Q: What surface of the target does the binder cover?

A: The target is a four helix bundle protein, and the binder, a nanobody, covers a mostly helical patch where hydrophobic side chains lie among lysines and glutamates. All structures and binding outcomes here are computed predictions rather than measurements.

Q: The target sequence is: MHNFKELKVWLQGISLSRLIFEITKAFPSEHKFSLDSQMFRSAISIPSNIAEGCSRKSEKDFRRFLDIALGSSFELETQIIIAKEVDLVTQEQYSELIYKTAEIQKMLNGLIKCLNS

The starting nanobody, numbered sequentially along its chain, is: EVQLVESGGGLVQPGGSLRLSCAASGFKLKMFYMSWVRQAPGKGLEWIGRIEYDGSTKYNPSLESLVTISRDNSKNTLYLQMNSLRAEDTATYYCAREVAGDNDDSIDGLAYWGQGTTVTVSS

A model of the two together, with the target as the first chain:
Amino acid sequence: MHNFKELKVWLQGISLSRLIFEITKAFPSEHKFSLDSQMFRSAISIPSNIAEGCSRKSEKDFRRFLDIALGSSFELETQIIIAKEVDLVTQEQYSELIYKTAEIQKMLNGLIKCLNS
Amino acid sequence: EVQLVESGGGLVQPGGSLRLSCAASGFKLKMFYMSWVRQAPGKGLEWIGRIEYDGSTKYNPSLESLVTISRDNSKNTLYLQMNSLRAEDTATYYCAREVAGDNDDSIDGLAYWGQGTTVTVSS
């Protein structure tokens, strides 16, 4: 039984998405429709693809969606780095976002690895 | 329905070793972080350690040299190997499935507990 709401990696994806929303909400208005939108889209794609993977009958299909989620996490990490480079996030915010993103990447890699036959 | 059934407990002499098993049904172990927890008579719950998606393990630092957690995904079974057992290791041992929480040595994110298996270390 693959109830996606019980998966730790999905719950952490939801938590990261909420944190991204809260931090980007404080971006100056000139960035509201650019980087903040891109970051939130990348963040929500992570738990969304995990959940969609849980609907699939085969482990191969599930793994495919976890690969997509991992790709979204790399996209988000890049956007977090850009946000720091242009001073849109504090050092403290940057450190927290990078840590949480890395933890999710570790979890996704671990699941992908254990689903390889 | 999620079920966890611990076994392998019993009486063991000081200095001995014991391997506990936790048979899971209703879910695949590899999809969840799984923990071992113990409760000595009259004491609170003590987190022993967990096994993560990739098979790597994290342990309570005070127990790290005494325990090894492993799993067999084909048998859907979690294991706790305990060595050099002492009287203070007398406890009921539980396996539990993590649902939420961080990657710390915390029991707050544990759901679905087994009924436990009792280990008594005595001469």

How does the candidate with nanobody mutations G26Y+M31S fare?

A: In CDR1, G26 has no stable contact, while M31 rests against target H2, L7, F62 and L111. Predicted affinity is far lower, and no reliable pose emerges. Serine is probably too small and polar for that largely hydrophobic patch, though G26Y may contribute.

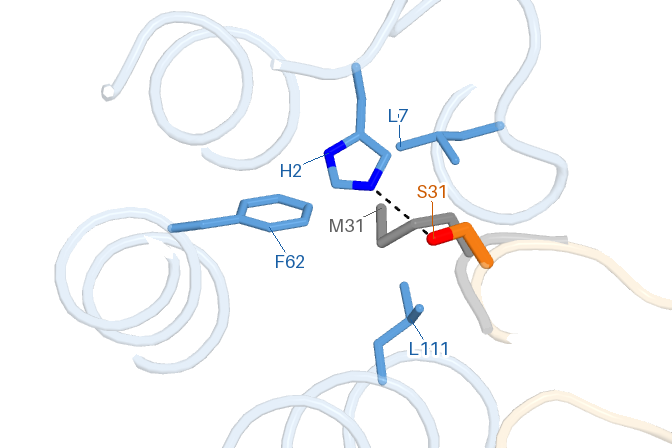
M31S is shown with the old side chain gray, the new one orange, and target H2, L7, F62 and L111 blue. Each close-up shows one of several predicted models, with close polar atoms joined by dashes; a bond that most other predictions lack is treated as absent in the text.

Q: What about Y53R+R97W?

A: Y53 in CDR2 hydrogen-bonds to the target's V9 backbone and packs against V9, M107, G110 and L111. R97 in CDR3 forms a salt bridge with target E6. The candidate comes out far behind in the prediction, with no dependable placement. Putting a charge in a hydrophobic site and removing a salt bridge could both hurt.

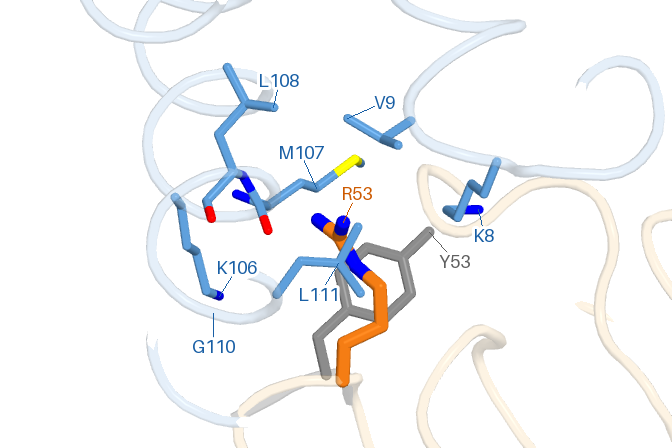
Y53R is overlaid on the starting pose near target V9, M107, G110 and L111.

Q: And M31L+G101T?

A: M31 occupies the patch around target F62, and the backbone of G101 in CDR3 hydrogen-bonds to target K8 and Q12. Predicted affinity is about unchanged. L31 meets target M1 and F62, while T101 only grazes K8 and Q12. A new hydrogen bond from binder Y53 to the target's K8 backbone may compensate.

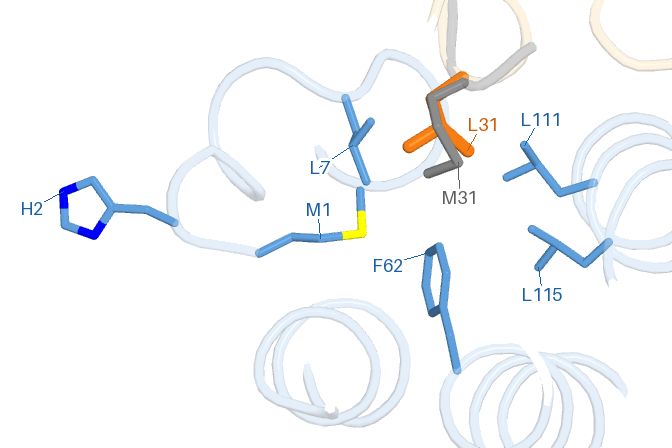
M31L is shown near target M1, H2, L7 and F62.

Q: What does Y53E+V99G do?

A: Y53 sits against target V9 and M107, and V99 in CDR3 touches target E6. The pair is predicted to impair binding severely, leaving the pose uncertain. Burying glutamate is probably costly, and glycine may loosen the loop.

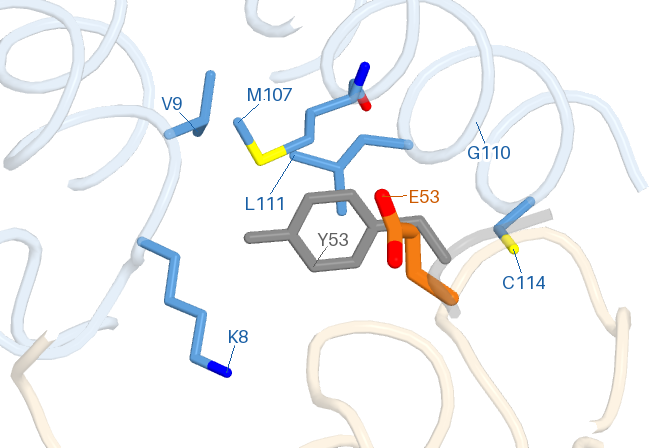
Y53E appears beside target V9, M107, G110 and L111.

Q: How about Y33E+V99Y?

A: Y33 in CDR1 lies against target K8, and V99 against target E6. This candidate is far inferior by the score and cannot be placed reliably. Glutamate could attract lysine, but it lacks the ring that may support the lysine's hydrocarbon stem. The bulk of Y99 could also interfere.

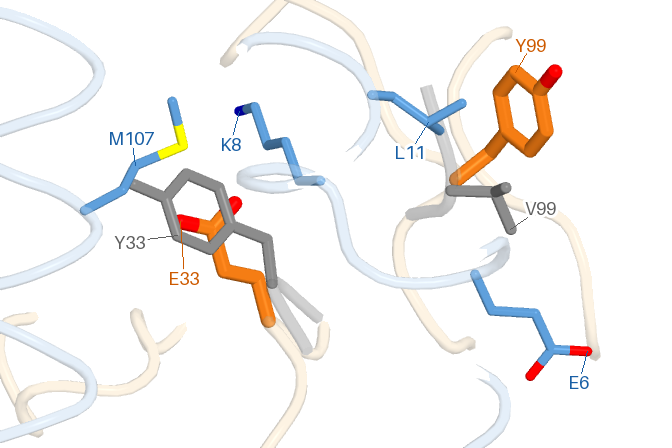
Y33E+V99Y is shown with target E6, K8, L11 and M107.

Q: And Y53W+K58W?

A: Y53 fills the site by target M107, while K58 in CDR2 sits near the similarly charged target K106. Predicted affinity is much lower, with no trustworthy pose. Tryptophan may be too large at 53, though this pair alone cannot separate the mutations.

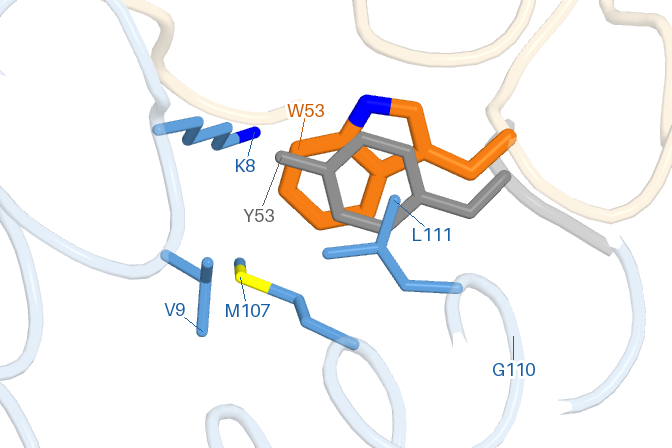
Y53W is drawn with target V9, M107, G110 and L111.

Q: What happens with Y53V+V99S?

A: Y53 supplies packing and a hydrogen bond at target V9, and V99 touches target E6. The prediction puts this far behind the start, without a settled pose. Valine is hydrophobic, but probably too short to replace the ring.

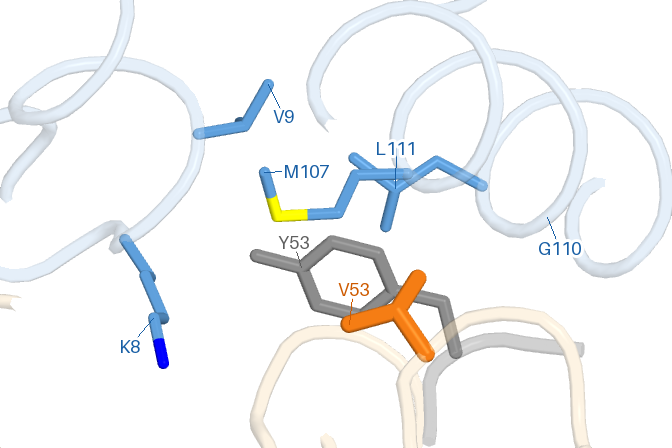
Y53V appears near target V9, M107, G110 and L111.

Q: And K58W+V99H?

A: K58 neighbors target K106, and V99 meets target E6. The candidate comes out about level in the prediction. W58 makes no lasting contact, H99 touches target E6 and L11, and binder N103 gains a hydrogen bond to target K8. Tolerance of K58W here suggests that Y53W drives the loss in their shared candidate.

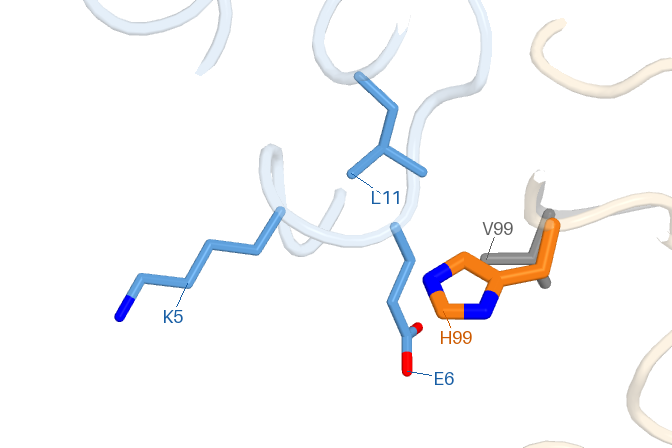
V99H is shown beside target K5, E6 and L11.

Q: What about F32Y+Y53F?

A: F32 in CDR1 contacts target E6 and L7, and Y53 both packs and hydrogen-bonds at target V9. Predicted affinity is lower. Y32 keeps only L7, while F53 keeps target M107, G110 and L111 but loses V9. The hydroxyl of Y53 probably matters, although F32Y may share the blame.

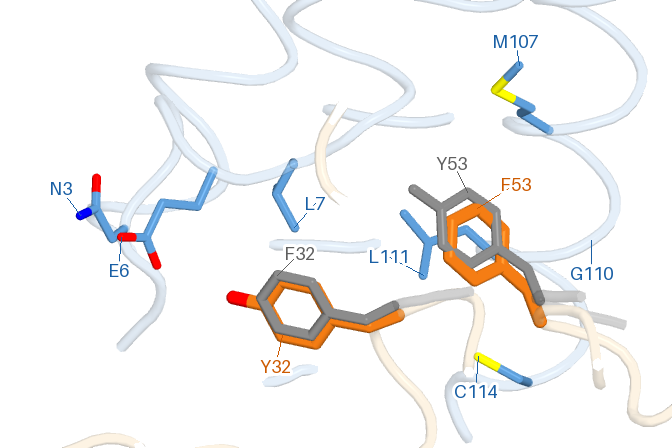
F32Y+Y53F is drawn with target E6, L7, M107, G110 and L111.

Q: How does V99S+N103D do?

A: V99 touches target E6, and N103 in CDR3 has no regular partner. By the score, it is roughly a tie. S99 just brushes target K8, and D103 has no stable contact. Binder A100 gains packing against target L11 while G101 loses its bond to target Q12, possibly an even trade.

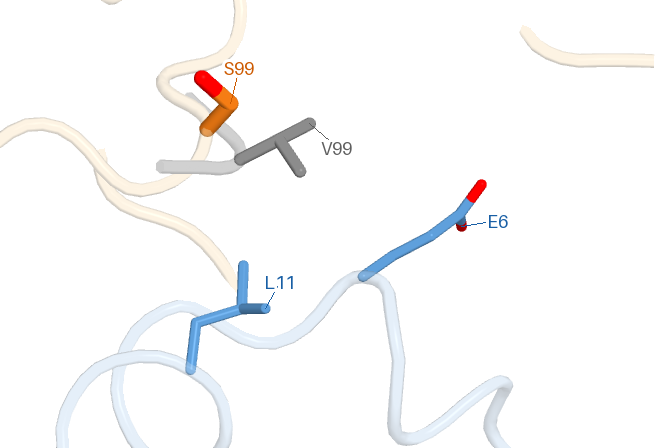
V99S appears near target E6 and L11.

Q: And M31L+V99S?

A: M31 contacts target H2, L7, F62 and L111, and V99 contacts target E6. This is predicted to improve binding and becomes the current lead. L31 keeps H2 and F62, and the S99 backbone hydrogen-bonds to target K8. Again A100 gains target L11 and G101 loses target Q12. The new backbone bond may help, but both mutations also appear in neutral pairs, so neither earns the credit alone.

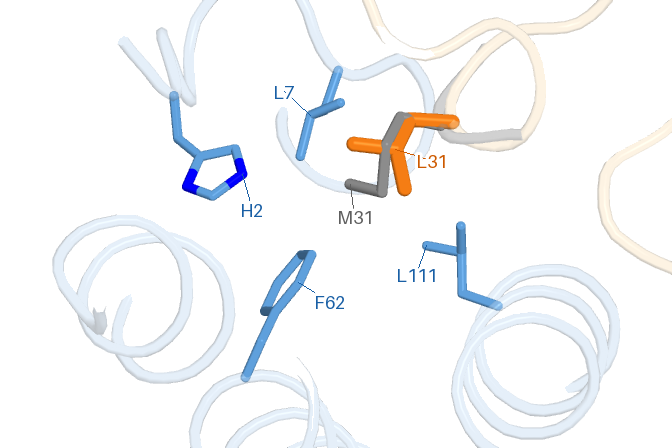
M31L is shown with target H2, L7, F62 and L111.

Q: On that lead, what does A100Y+D102E do?

A: In CDR3, A100 rests on target L11 and D102 scarcely reaches target Q12. Predicted affinity is about the same, so the lead stays. Y100 packs against target L11 and Q12 and hydrogen-bonds to S15, and E102 pairs with target K100. Other contacts appear too, though S99 loses its backbone bond. The contacts do not explain the lack of benefit.

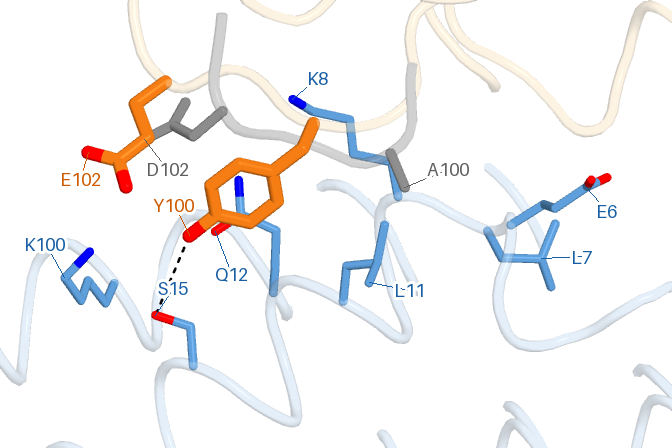
A100Y+D102E is drawn with target L11, Q12, S15 and K100.

Q: What about E52D+S99G?

A: E52 in CDR2 forms a salt bridge with target K106, and the S99 backbone bonds to target K8. The candidate is inferior by the score. D52 loses the bridge and G99 hardly meets K8. Binder D54 gains target K113, but Y33 loses its K8 packing and Y53 its bond to target V9. Aspartate may be too short, and glycine too flexible.

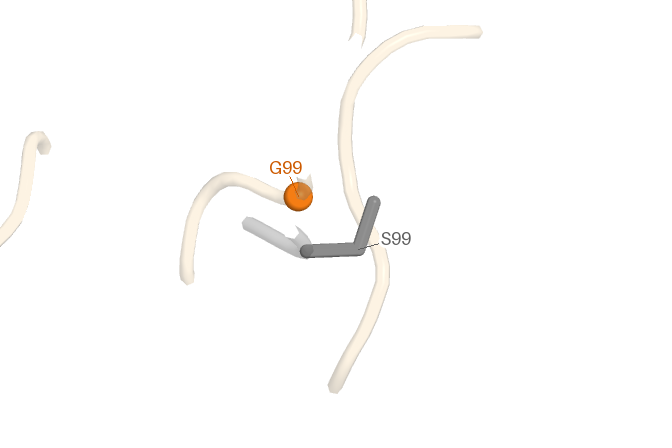
S99G is shown with no target residue near enough to draw.

Q: And Y33N+N103R?

A: Y33 lies against target K8, while N103 lacks a steady contact. Predicted affinity is far lower, and the pose is unresolved. Losing the ring is a plausible cause, though arginine might also repel target K8.

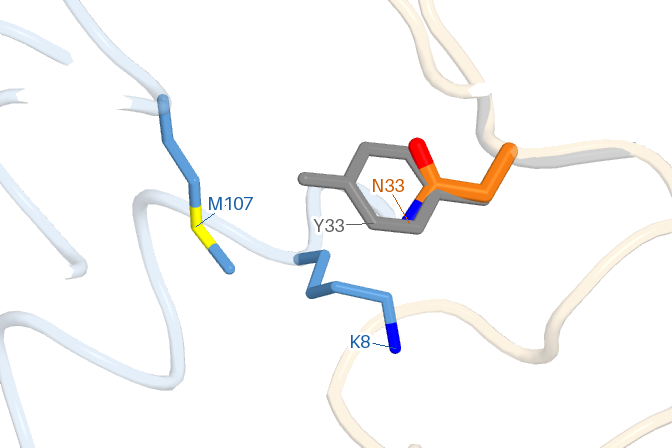
Y33N is overlaid on the current lead's pose near target K8 and M107.

Q: How does Y53R+A100V fare?

A: Y53 occupies the site by target V9 and M107, and A100 touches target L11. It falls far behind in the prediction, with no credible pose. Both candidates containing Y53R behave this way, suggesting that the site disfavors arginine.

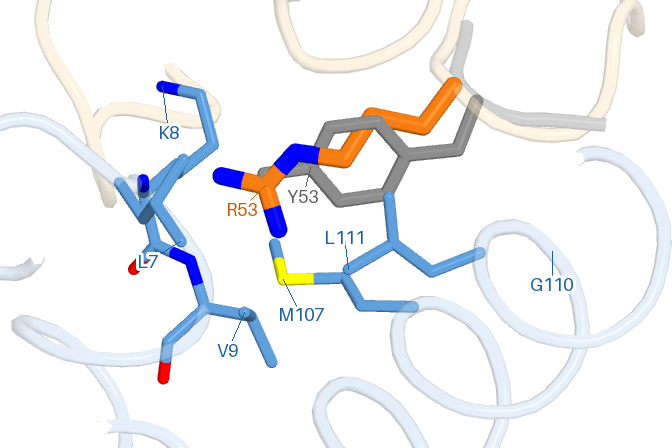
Y53R is overlaid on the current lead's pose beside target V9, M107, G110 and L111.

Q: What of Y33F+E52D?

A: Y33 contacts target K8, and E52 pairs with target K106. These mutations are predicted to impair binding greatly, and no reliable complex emerges. The loss is milder when E52D accompanies S99G, so the Y33 hydroxyl may matter, although its contacts do not show why.

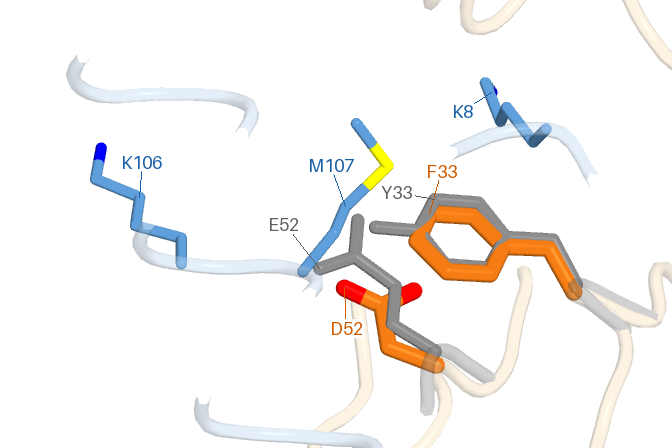
Y33F+E52D appears with target K8, K106 and M107.

Q: And K30M+S106P?

A: K30 in CDR1 forms a salt bridge with target E59 and touches C114. The binder's S106, in CDR3, has no stable contact. Predicted affinity is higher, making this the current lead. M30 gives up the bridge but packs against target C114 and L115, while P106 still has no steady partner. Binder E98 and A100 gain packing on target K8 and E6 respectively, F32 loses target L7, and S99 loses its K8 bond. Hydrophobic packing, a loop stiffened by proline, or both could be responsible.

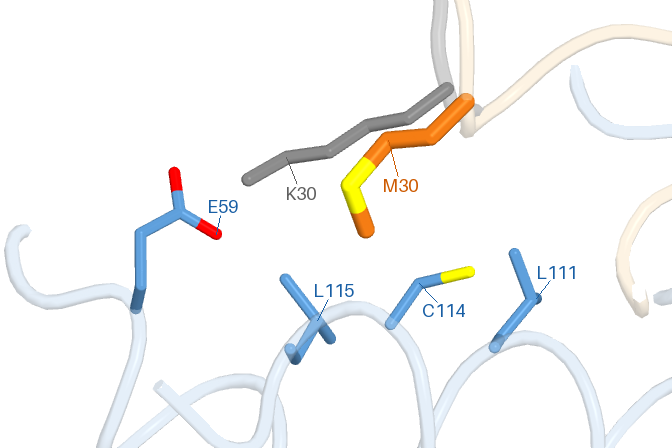
K30M is shown beside target E59, L111, C114 and L115.

Q: From there, what does M30Y+L31V do?

A: M30 touches target C114 and L115, and L31 touches target H2 and F62. The candidate comes out ahead in the prediction and becomes the current lead. Y30 keeps that packing and hydrogen-bonds to target E59, although binder K28 loses its salt bridge there. V31 contacts target H2, L7, F62 and L111. Tyrosine seems suited to this partly polar edge and compact valine may seat better, but their effects cannot be separated.

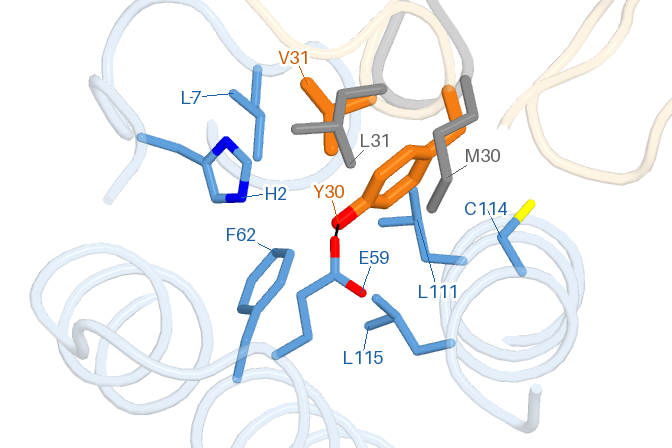
M30Y+L31V is drawn with target H2, L7, E59, F62, L111, C114 and L115.

Q: And Y30V+E98D?

A: Y30 engages target E59, C114 and L115, while E98 in CDR3 packs against target K8 and forms a salt bridge with it. This is far inferior by the score, with no dependable pose. Both replacements are shorter and may fail to reach their partners.

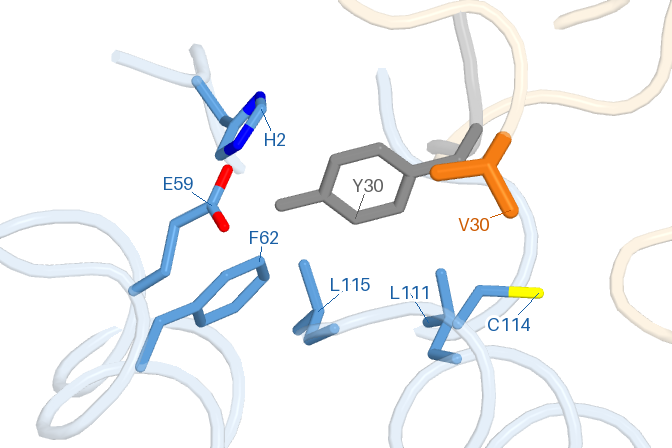
Y30V appears near target E59, C114 and L115.

Q: Which design is best overall?

A: The one carrying K30Y+M31V+V99S+S106P relative to the start. Its predicted affinity is far higher than the starting design's, and its interface is modelled with confidence.

Its sequence is: EVQLVESGGGLVQPGGSLRLSCAASGFKLYVFYMSWVRQAPGKGLEWIGRIEYDGSTKYNPSLESLVTISRDNSKNTLYLQMNSLRAEDTATYYCARESAGDNDDPIDGLAYWGQGTTVTVSS

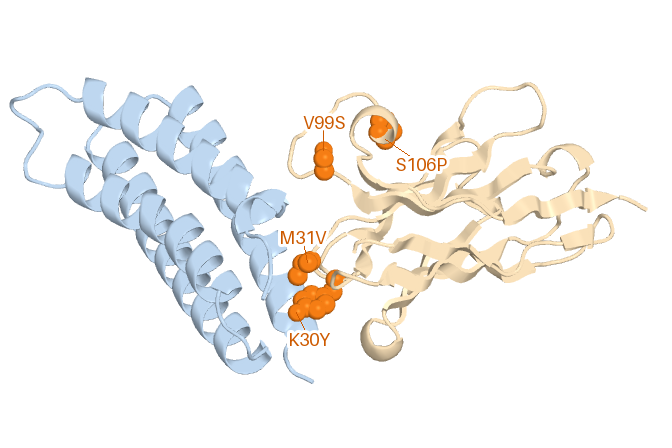
The final complex shows the target in pale blue, the binder in pale orange, and side chains that differ from the start as orange spheres.

Q: What does this target want from a binder?

A: The predictions favor tyrosine at binder position 53, packing against target V9, M107, G110 and L111 and hydrogen-bonding to the backbone of K8 and V9. They favor a hydrophobic residue such as valine at 31 for the patch around target F62, and tyrosine at 30 to span target E59, C114 and L115.

They also favor surrounding target K8 with the binder's Y33 ring, acidic E98 and D102, and the G101 backbone. Binder E52 matches the charge of target K106, while R97 pairs with target E6 and F32 packs against it. Binder positions 58, 99, 100 and 103 tolerate some variety.

Because the mutations come in pairs, individual effects remain inferences. Still, the predictions argue against replacing Y53 or Y33, shortening E52 or E98, or putting a small polar residue at 31, and extra CDR3 contacts alone do not ensure higher predicted affinity.